Side-chain recognition between an antibody Fv and dihydroneopterin aldolase

The target was dihydroneopterin aldolase from Rhodocyclales, an enzyme of folate biosynthesis. The site was a largely helical surface with adjoining loops, where charged side chains lay among hydrophobic ones.

Target sequence: MNQIFIENIRAQAQVGIYPEELTVSQPVVLSLWLGIHGRAARSDRIEDTIDYAVLVARVRSALSKRRFGLLEHLAEHLTGLIFDEFRPLSVELSVHKPDVLPEVGRVGVMIARELEQHISTARAPRYETA

Starting Fv: VH: QVQLQESGPGLVKPSETLSLTCTVSGFSVDDYSWHWVRQAPGKGLEWLGVIKFDGSTNYNTPFTSRLTISVDTSKNQFSLKLSSVTAADTAVYYCARLYYLAFDHWGQGTLVTVSS VL: EIVLTQSPDFQSVTPKEKVTITCRASQSVEKSLHWYQQKPDQSPKLLIKHASELESGIPSRFSGSGSGTDFTLTINSLEAEDAATYYCQQTQSYPQTFGQGTKLEIK

In silico complex, binder last:
């Protein structure tokens, strides 16, 4: 399974549960790794792969349209949208708030979803890097 | 949290236009793909069409000339119009949300009867 | 258009029995096959997505299997509340289609 990746998408999002966060947008940084069929490499056709420019625009649009409490919920929402609208074989998504704690580089959430992941518990183990 | 509610006239005369609205609460109508499905009395489910997040549509083949699905973002609603109806269009009409490639939320359905 | 054919159309069953419903697609739908339960005068309810993934809140006695063209919904130890009509659906390609339905009744 081949992957398309898009790292460090900068966007504004209304996210957080604390009172000072309820009315403001703040910067978030997102990265995506999307599973695609190997046929795109063989066919050289745009319809066999994902248009990353459209995807980035859609992610930014989705974040501008609503408020999220938890980063986990934001990540889950975007992952569902990406499956529904771009139909990848798998989605790995990270999202973080930059500079949220002193002496910490970034704090965020990572989600990995595959349409068959709940179906097959016999899939070989794989260690994810953060 | 997502709730869908169909509304519209329950009785429509033949040759007129059937018009239904689905009101969405809990989330923005712009965030998902929205579908219409119908079920004639005593029959199975029939997919009518979809309006996607970008406003594009796809309609089931028998309906391509008669069906329009649209979105009103200011009211957080999406709508169905089916023109030139006949008795064969009598059915319960459902709106549904696609999420993770399945219909996880459905409206309660509204019966539309096409009769003189 | 992808035609989904369910079997059986109707089955009268005894509580606590195992029930198997099949769905066959006229061409491959890979794993893009979902199962819904519909009780009289109610909306359909998602049970199984992507052939075998149990939807949150659905009892574990429901399970699904299959890939490609042949799919199965299984109810292990049927309960009285499971009397309903069951539909398979494919979302692999437009137009999206449903099977004709399988009605289960309790003896």
């Amino acid at each position: 399974m081949n992957q398309i990746f898009i790292e460090n998408i900068r966007a504004q999002a209304q996210v957080g549960i604390y009172p000072e966060e309820l009315t403001v947008s703040q910067p978030v940084v997102l990265s995506l790794w999307l599973g695609i069929h190997g046929r795109a490499a063989r066919s050289d056709r745009i319809e066999d792969t994902i248009d990353y420019a459209v995807l980035v625009a859609r992610v930014r649009s989705a974040l501008s349209k609503r408020r999220f409490g938890l980063l986990e919920h934001l990540a889950e929402h975007l992952t569902g949208l990406i499956f529904d609208e771009f139909r990848p074989l798998s989605v790995e998504l990270s999202v973080h708030k930059p500079d949220v704690l002193p002496e910490v580089g970034r704090v965020g959430v990572m989600i990995a979803r595959e349409l068959e992941q709940h179906i097959s518990t016999a899939r070989a183990p794989r260690y994810e890097t953060a | 949290q997502v709730q869908l509610q169909e509304s519209g006239p329950g009785l429509v005369k033949p040759s007129e236009t059937l018009s239904l609205t689905c009101t969405v609460s809990g989330f923005s109508v712009d965030d998902y793909s929205w579908h219409w499905v119908r079920q004639a009395p005593g029959k199975g489910l029939e997919w009518l069409g979809v309006i996607k997040f970008d406003g594009s549509t796809n309609y089931n083949t028998p309906f391509t000339s008669r069906l329009t699905i649209s979105v009103d973002t200011s009211k957080n609603q999406f709508s169905l119009k089916l023109s030139s109806v006949t008795a064969a269009d009598t059915a319960v009409y459902y709106c549904a949300r696609l999420y993770y490639l399945a219909f996880d939320h459905w409206g309660q359905g509204t019966l539309v009867t096409v009769s003189s | 258009e992808i035609v989904l054919t369910q079997s059986p159309d109707f089955q009268s069953v005894t509580p606590k029995e195992k029930v198997t419903i099949t769905c066959r697609a006229s061409q491959s739908v890979e794993k893009s096959l979902h199962w819904y339960q519909q009780k009289p005068d109610q909306s359909p309810k998602l049970l199984i997505k992507h052939a075998s993934e149990l939807e949150s809140g659905i009892p574990s006695r429901f399970s699904g299997s299959g890939s490609g063209t042949d799919f199965t919904l299984t109810i292990n130890s049927l309960e009285a509340e499971d009397a309903a009509t069951y539909y398979c659906q494919q979302t692999q390609s437009y137009p999206q289609t449903f099977g004709q339905g399988t009605k289960l009744e309790i003896k």

All structures and binding effects described here came from computed models of the complex, not from measurement. Binder residues carry the prefix HC (heavy chain) or LC (light chain) and are numbered sequentially along each chain; unprefixed residues belong to the target.

In the starting model, HC L98, HC Y99, HC Y100 and HC L101 of CDR-H3 lay along the helix bearing E76, G80 and D84. CDR-H1 met R58, K65, R66 and H77, while the light chain reached R87 and L115. Each mutant was compared with the working design, the best sequence up to that point.

HC Y99W gave a poorer predicted binder than the start. The tyrosine had rested against G80 and hydrogen-bonded to the E76 backbone. Tryptophan lacks its hydroxyl, but the mutant could not be placed reliably, so the cause remained uncertain.

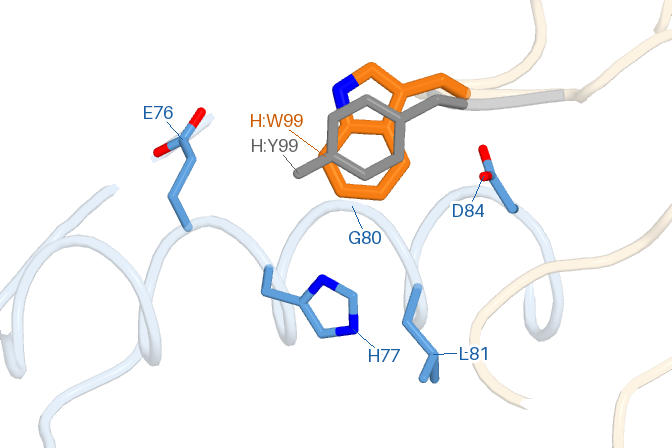
HC Y99W near E76, H77 and G80, with the old side chain gray, the new one orange and target residues blue. Only one of the repeated predictions is pictured each time, with dashes for its possible hydrogen bonds; the text follows the consensus of the predictions, so the two can differ.

HC Y100M was predicted to be harmful. The tyrosine had packed against E76, T79, G80 and F83 and hydrogen-bonded to E76. No dependable pose emerged for methionine, which probably could replace neither the flat ring nor its polar tip.

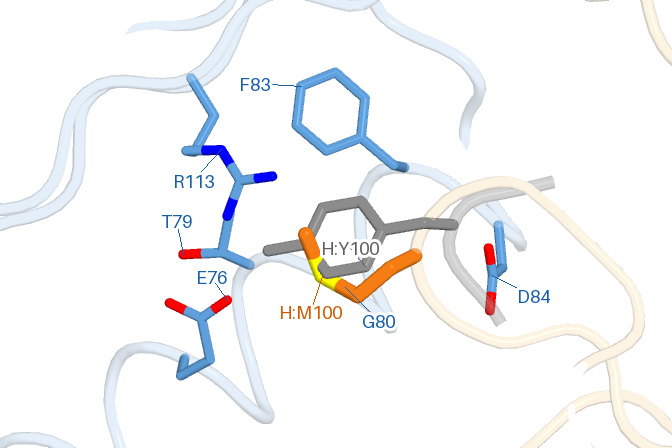
HC Y100M beside E76, T79, G80 and F83.

With HC D31E, the modelled interface improved. The aspartate had lain against H77; the longer glutamate lay against K65, and its backbone took over a hydrogen bond to R58 from HC D30. HC Y32 also gained contact with L81, suggesting that CDR-H1 had settled more favorably. This mutant became the working design.

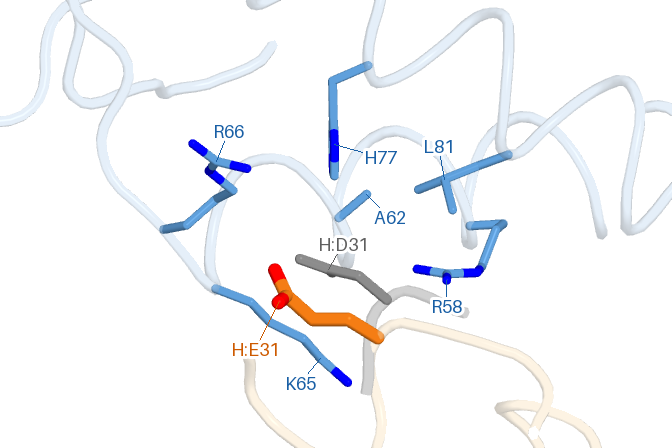
HC D31E among R58, K65, H77 and L81.

On this new background, HC Y99W made the modelled interface deteriorate. The indole spread over H77, G80 and L81, and HC Y100 gained hydrogen bonds to the target backbone. These gains apparently did not offset the costs, which included the bond from HC Y99 to the E76 backbone.

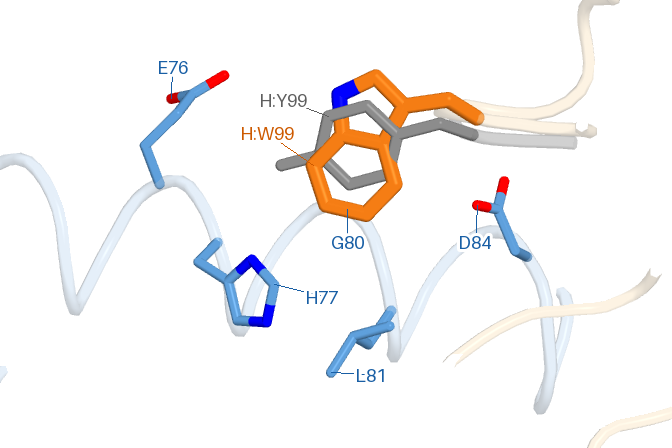
HC Y99W with E76, H77, G80 and L81.

LC S32L was predicted to be harmless but no help. The CDR-L1 serine had no consistent partner, whereas leucine reached L115. The added hydrophobic contact brought no evident benefit, and serine was retained.

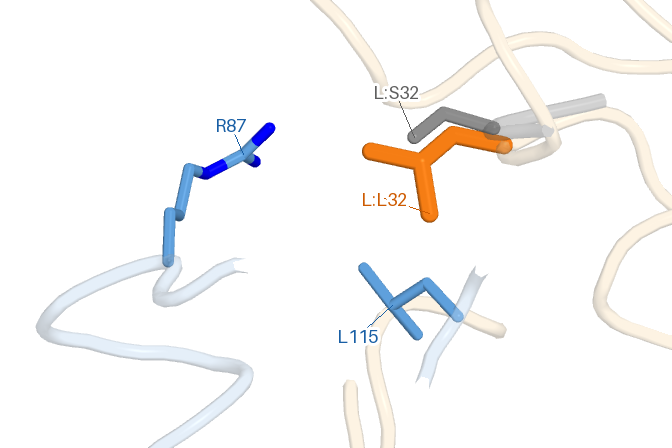
LC S32L near R87 and L115.

Together, HC Y32L, HC F53N and HC Y100S produced a far poorer predicted binder, with no reliable pose. Aromatic rings were removed from H77 and L81, from R58 and E85, and from the patch around G80, respectively. Lost packing was a likely cause, though the share of each substitution was unknown.

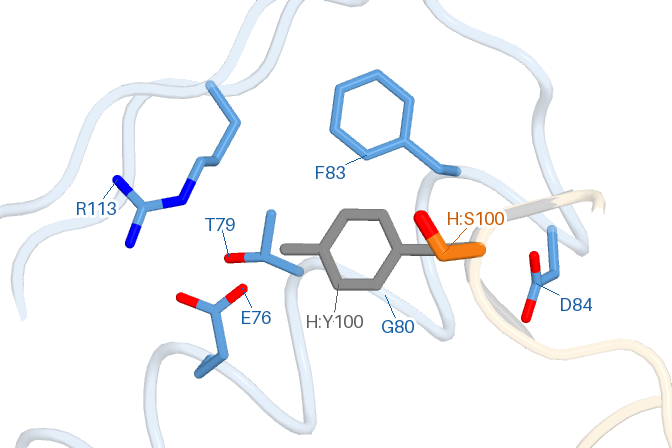
HC Y100S near E76, G80 and F83, with the mutant overlaid on the earlier design's pose.

The combination of HC D30I, HC E31T and HC L101I was predicted to be very harmful. Both acidic residues had contacted K65, HC D30 through a salt bridge, and HC L101 had fitted among F83, D84, R87 and L115. The mutant had no trustworthy placement; lost charge, the different branching of isoleucine, or both may have been responsible.

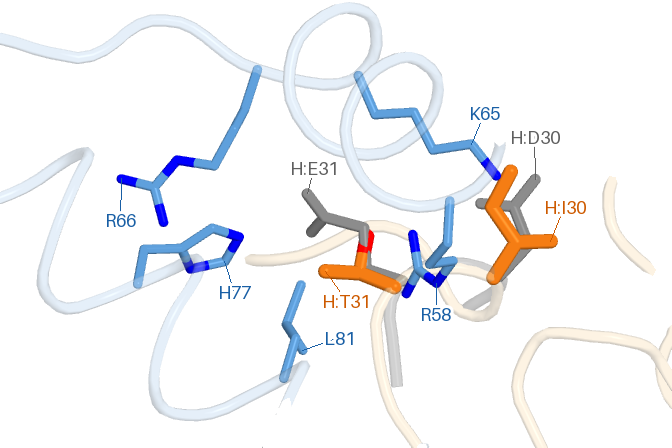
HC E31T and HC D30I near R58 and K65, superimposed on the earlier design's pose.

The modelled interface deteriorated sharply with HC Y99A, HC L101R and LC S52G, and no convincing complex formed. Alanine removed the ring beside G80, and arginine put a positive charge where leucine had touched F83 and the likewise positive R87. LC S52 had no regular contact, which made the heavy-chain substitutions the likelier causes.

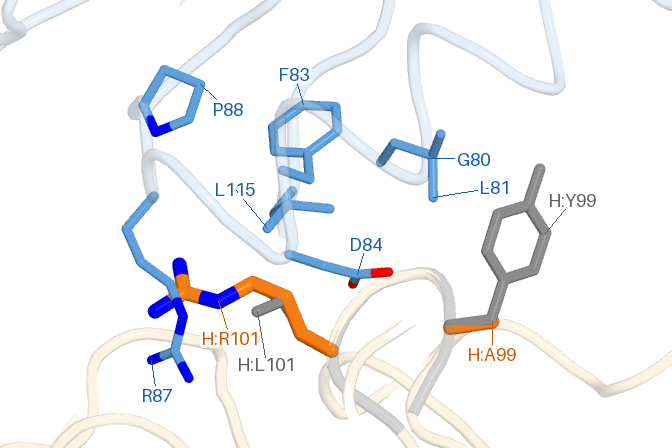
HC L101R and HC Y99A near G80, F83 and R87, overlaid on the earlier design's pose.

A mutant carrying HC E31D, HC Y100A and LC K31Y was a much poorer predicted binder, and its position on the target was unresolved. It restored the starting aspartate and replaced a lysine that had lain along L115, E116 and Q117. Removal of the HC Y100 ring was the most plausible cause, although it was not isolated.

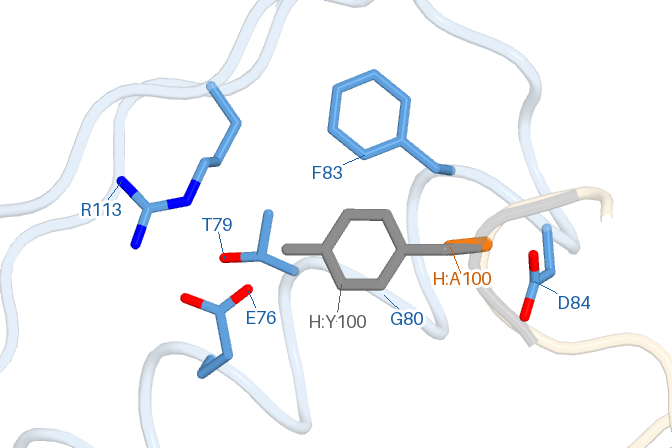
HC Y100A near E76, T79 and F83, superimposed on the earlier design's pose.

HC Y99P alone was predicted to be severely harmful, leaving no credible pose. Proline removed the side chain that had met E76 and G80. It also restricts the backbone, and so may have distorted CDR-H3 next to the loop's main-chain hydrogen bonds to D84.

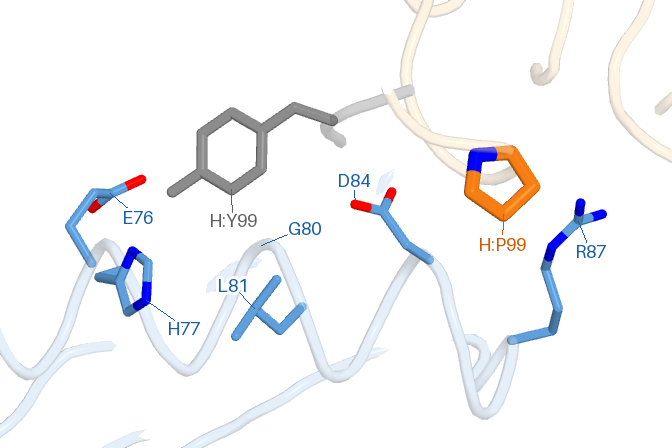
HC Y99P near E76, G80 and D84, overlaid on the earlier design's pose.

LC K31F left the modelled interface about as good as before. Phenylalanine kept the lysine's contacts with L115 and E116 but not Q117, suggesting a tolerant position. The substitution was not carried forward.

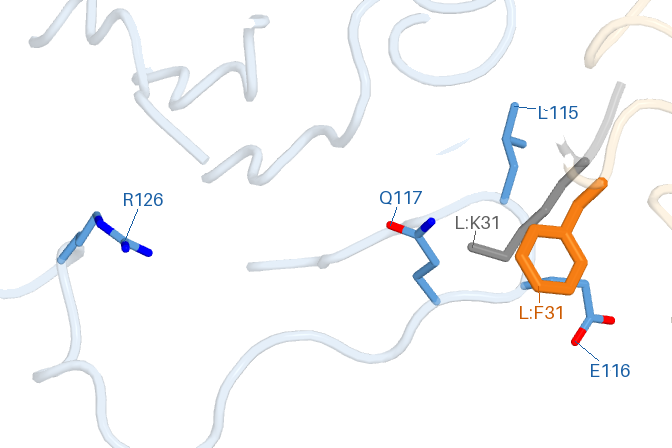
LC K31F beside L115, E116 and Q117.

Combining HC E31D, HC D54K and HC Y99W gave a better predicted binder, which became the working design. HC W99 covered H77, G80 and L81, while HC D31 only grazed the target and the backbone bond to R58 returned to HC D30. HC S33 and HC K52 gained contact with E85, although HC F53 lost it, and the packing of HC Y32 on L81 and HC L101 on D84 lapsed.

This sequence differed from the first HC Y99W mutant only by HC D54K, so the lysine made the difference in that background. The aspartate had no stable partner and the lysine merely brushed A57. The benefit may therefore have been indirect, perhaps a charge reversal that eased the approach of CDR-H2 to E85.

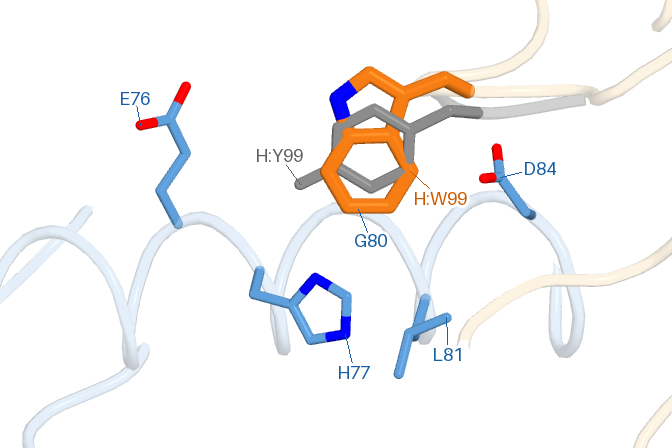
HC Y99W among H77, G80, L81 and D84.

LC S32D caused the modelled interface to deteriorate. Serine and aspartate both only skimmed L115, and LC K31 lost its packing there. A carboxylate may have been costly beside this hydrophobic residue, where leucine had been tolerated.

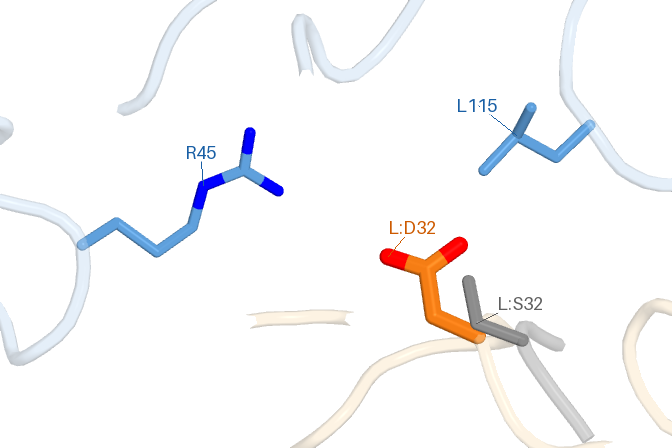
LC S32D near R45 and L115.

LC E30G was predicted to be helpful and joined the working design. The glutamate had made glancing contact with H37 and L89, whereas glycine lay lightly against L115 and E116. LC K31 lost its packing on L115 here too, so the contacts did not explain the gain. Removing a charge or freeing the backbone may have helped.

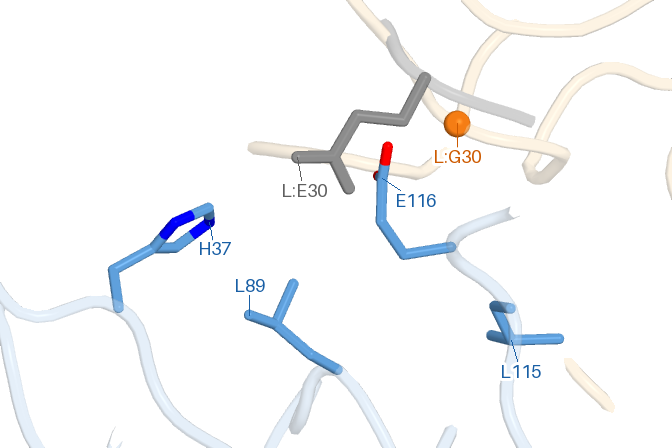
LC E30G with H37, L89, L115 and E116.

HC D30Q yielded a far poorer predicted binder that could not be positioned with confidence. Glutamine is longer and neutral, and cannot reproduce the aspartate's salt bridge to K65. That charge pair was probably an anchor for CDR-H1.

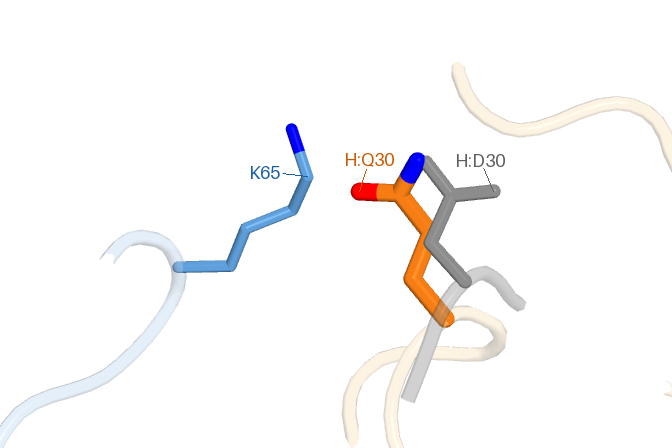
HC D30Q beside K65.

With HC L98N, HC Y100D and LC V29L, the modelled interface deteriorated greatly and no pose was dependable. HC L98 had rested on D84, while LC V29 had scarcely reached E116. Replacing HC Y100 with aspartate plausibly both removed packing and introduced repulsion from E76 and D84, but the effects were not separated.

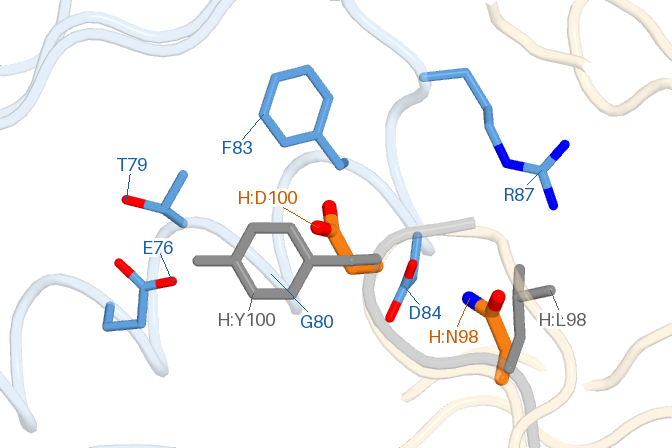
HC Y100D and HC L98N near E76, F83 and D84, superimposed on the earlier design's pose.

The best design overall differed from the start by HC D54K, HC Y99W and LC E30G. It was a far better predicted binder than the start, with an interface modelled at moderate confidence.

Final Fv: VH: QVQLQESGPGLVKPSETLSLTCTVSGFSVDDYSWHWVRQAPGKGLEWLGVIKFKGSTNYNTPFTSRLTISVDTSKNQFSLKLSSVTAADTAVYYCARLWYLAFDHWGQGTLVTVSS VL: EIVLTQSPDFQSVTPKEKVTITCRASQSVGKSLHWYQQKPDQSPKLLIKHASELESGIPSRFSGSGSGTDFTLTINSLEAEDAATYYCQQTQSYPQTFGQGTKLEIK

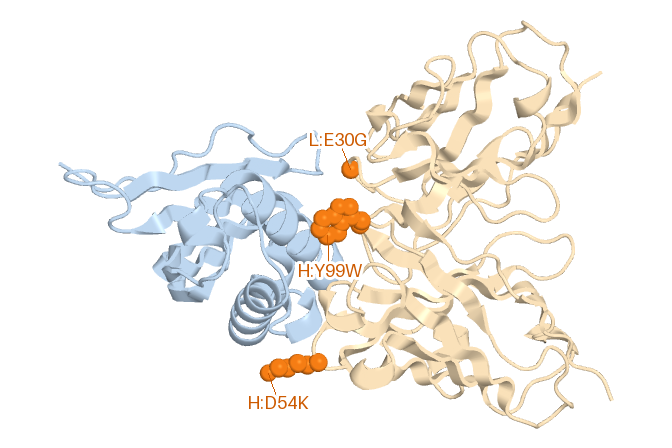
The final complex, with the target pale blue, the binder pale orange and side chains that differ from the start as orange spheres.

For this target, the predictions favored an aromatic and hydrophobic CDR-H3 laid along the helix. HC Y100 supplied a ring over G80 and F83 and a hydrogen bond to E76, HC L101 fitted against F83, R87 and L115, and both bonded to D84 through their backbones. HC position 99 suited an aromatic residue, although tryptophan appeared in an improved design only alongside HC D54K. Around this core, the models favored acidic HC D30 opposite K65 and lysine over aspartate at HC position 54, and they retained the rings of HC Y32 and HC F53.

The light-chain edge favored glycine over glutamate at LC position 30 and gained nothing evident from added hydrophobic groups near L115. The predictions argued against replacing HC Y100, neutralizing HC D30, or placing proline at HC position 99 or aspartate at LC position 32.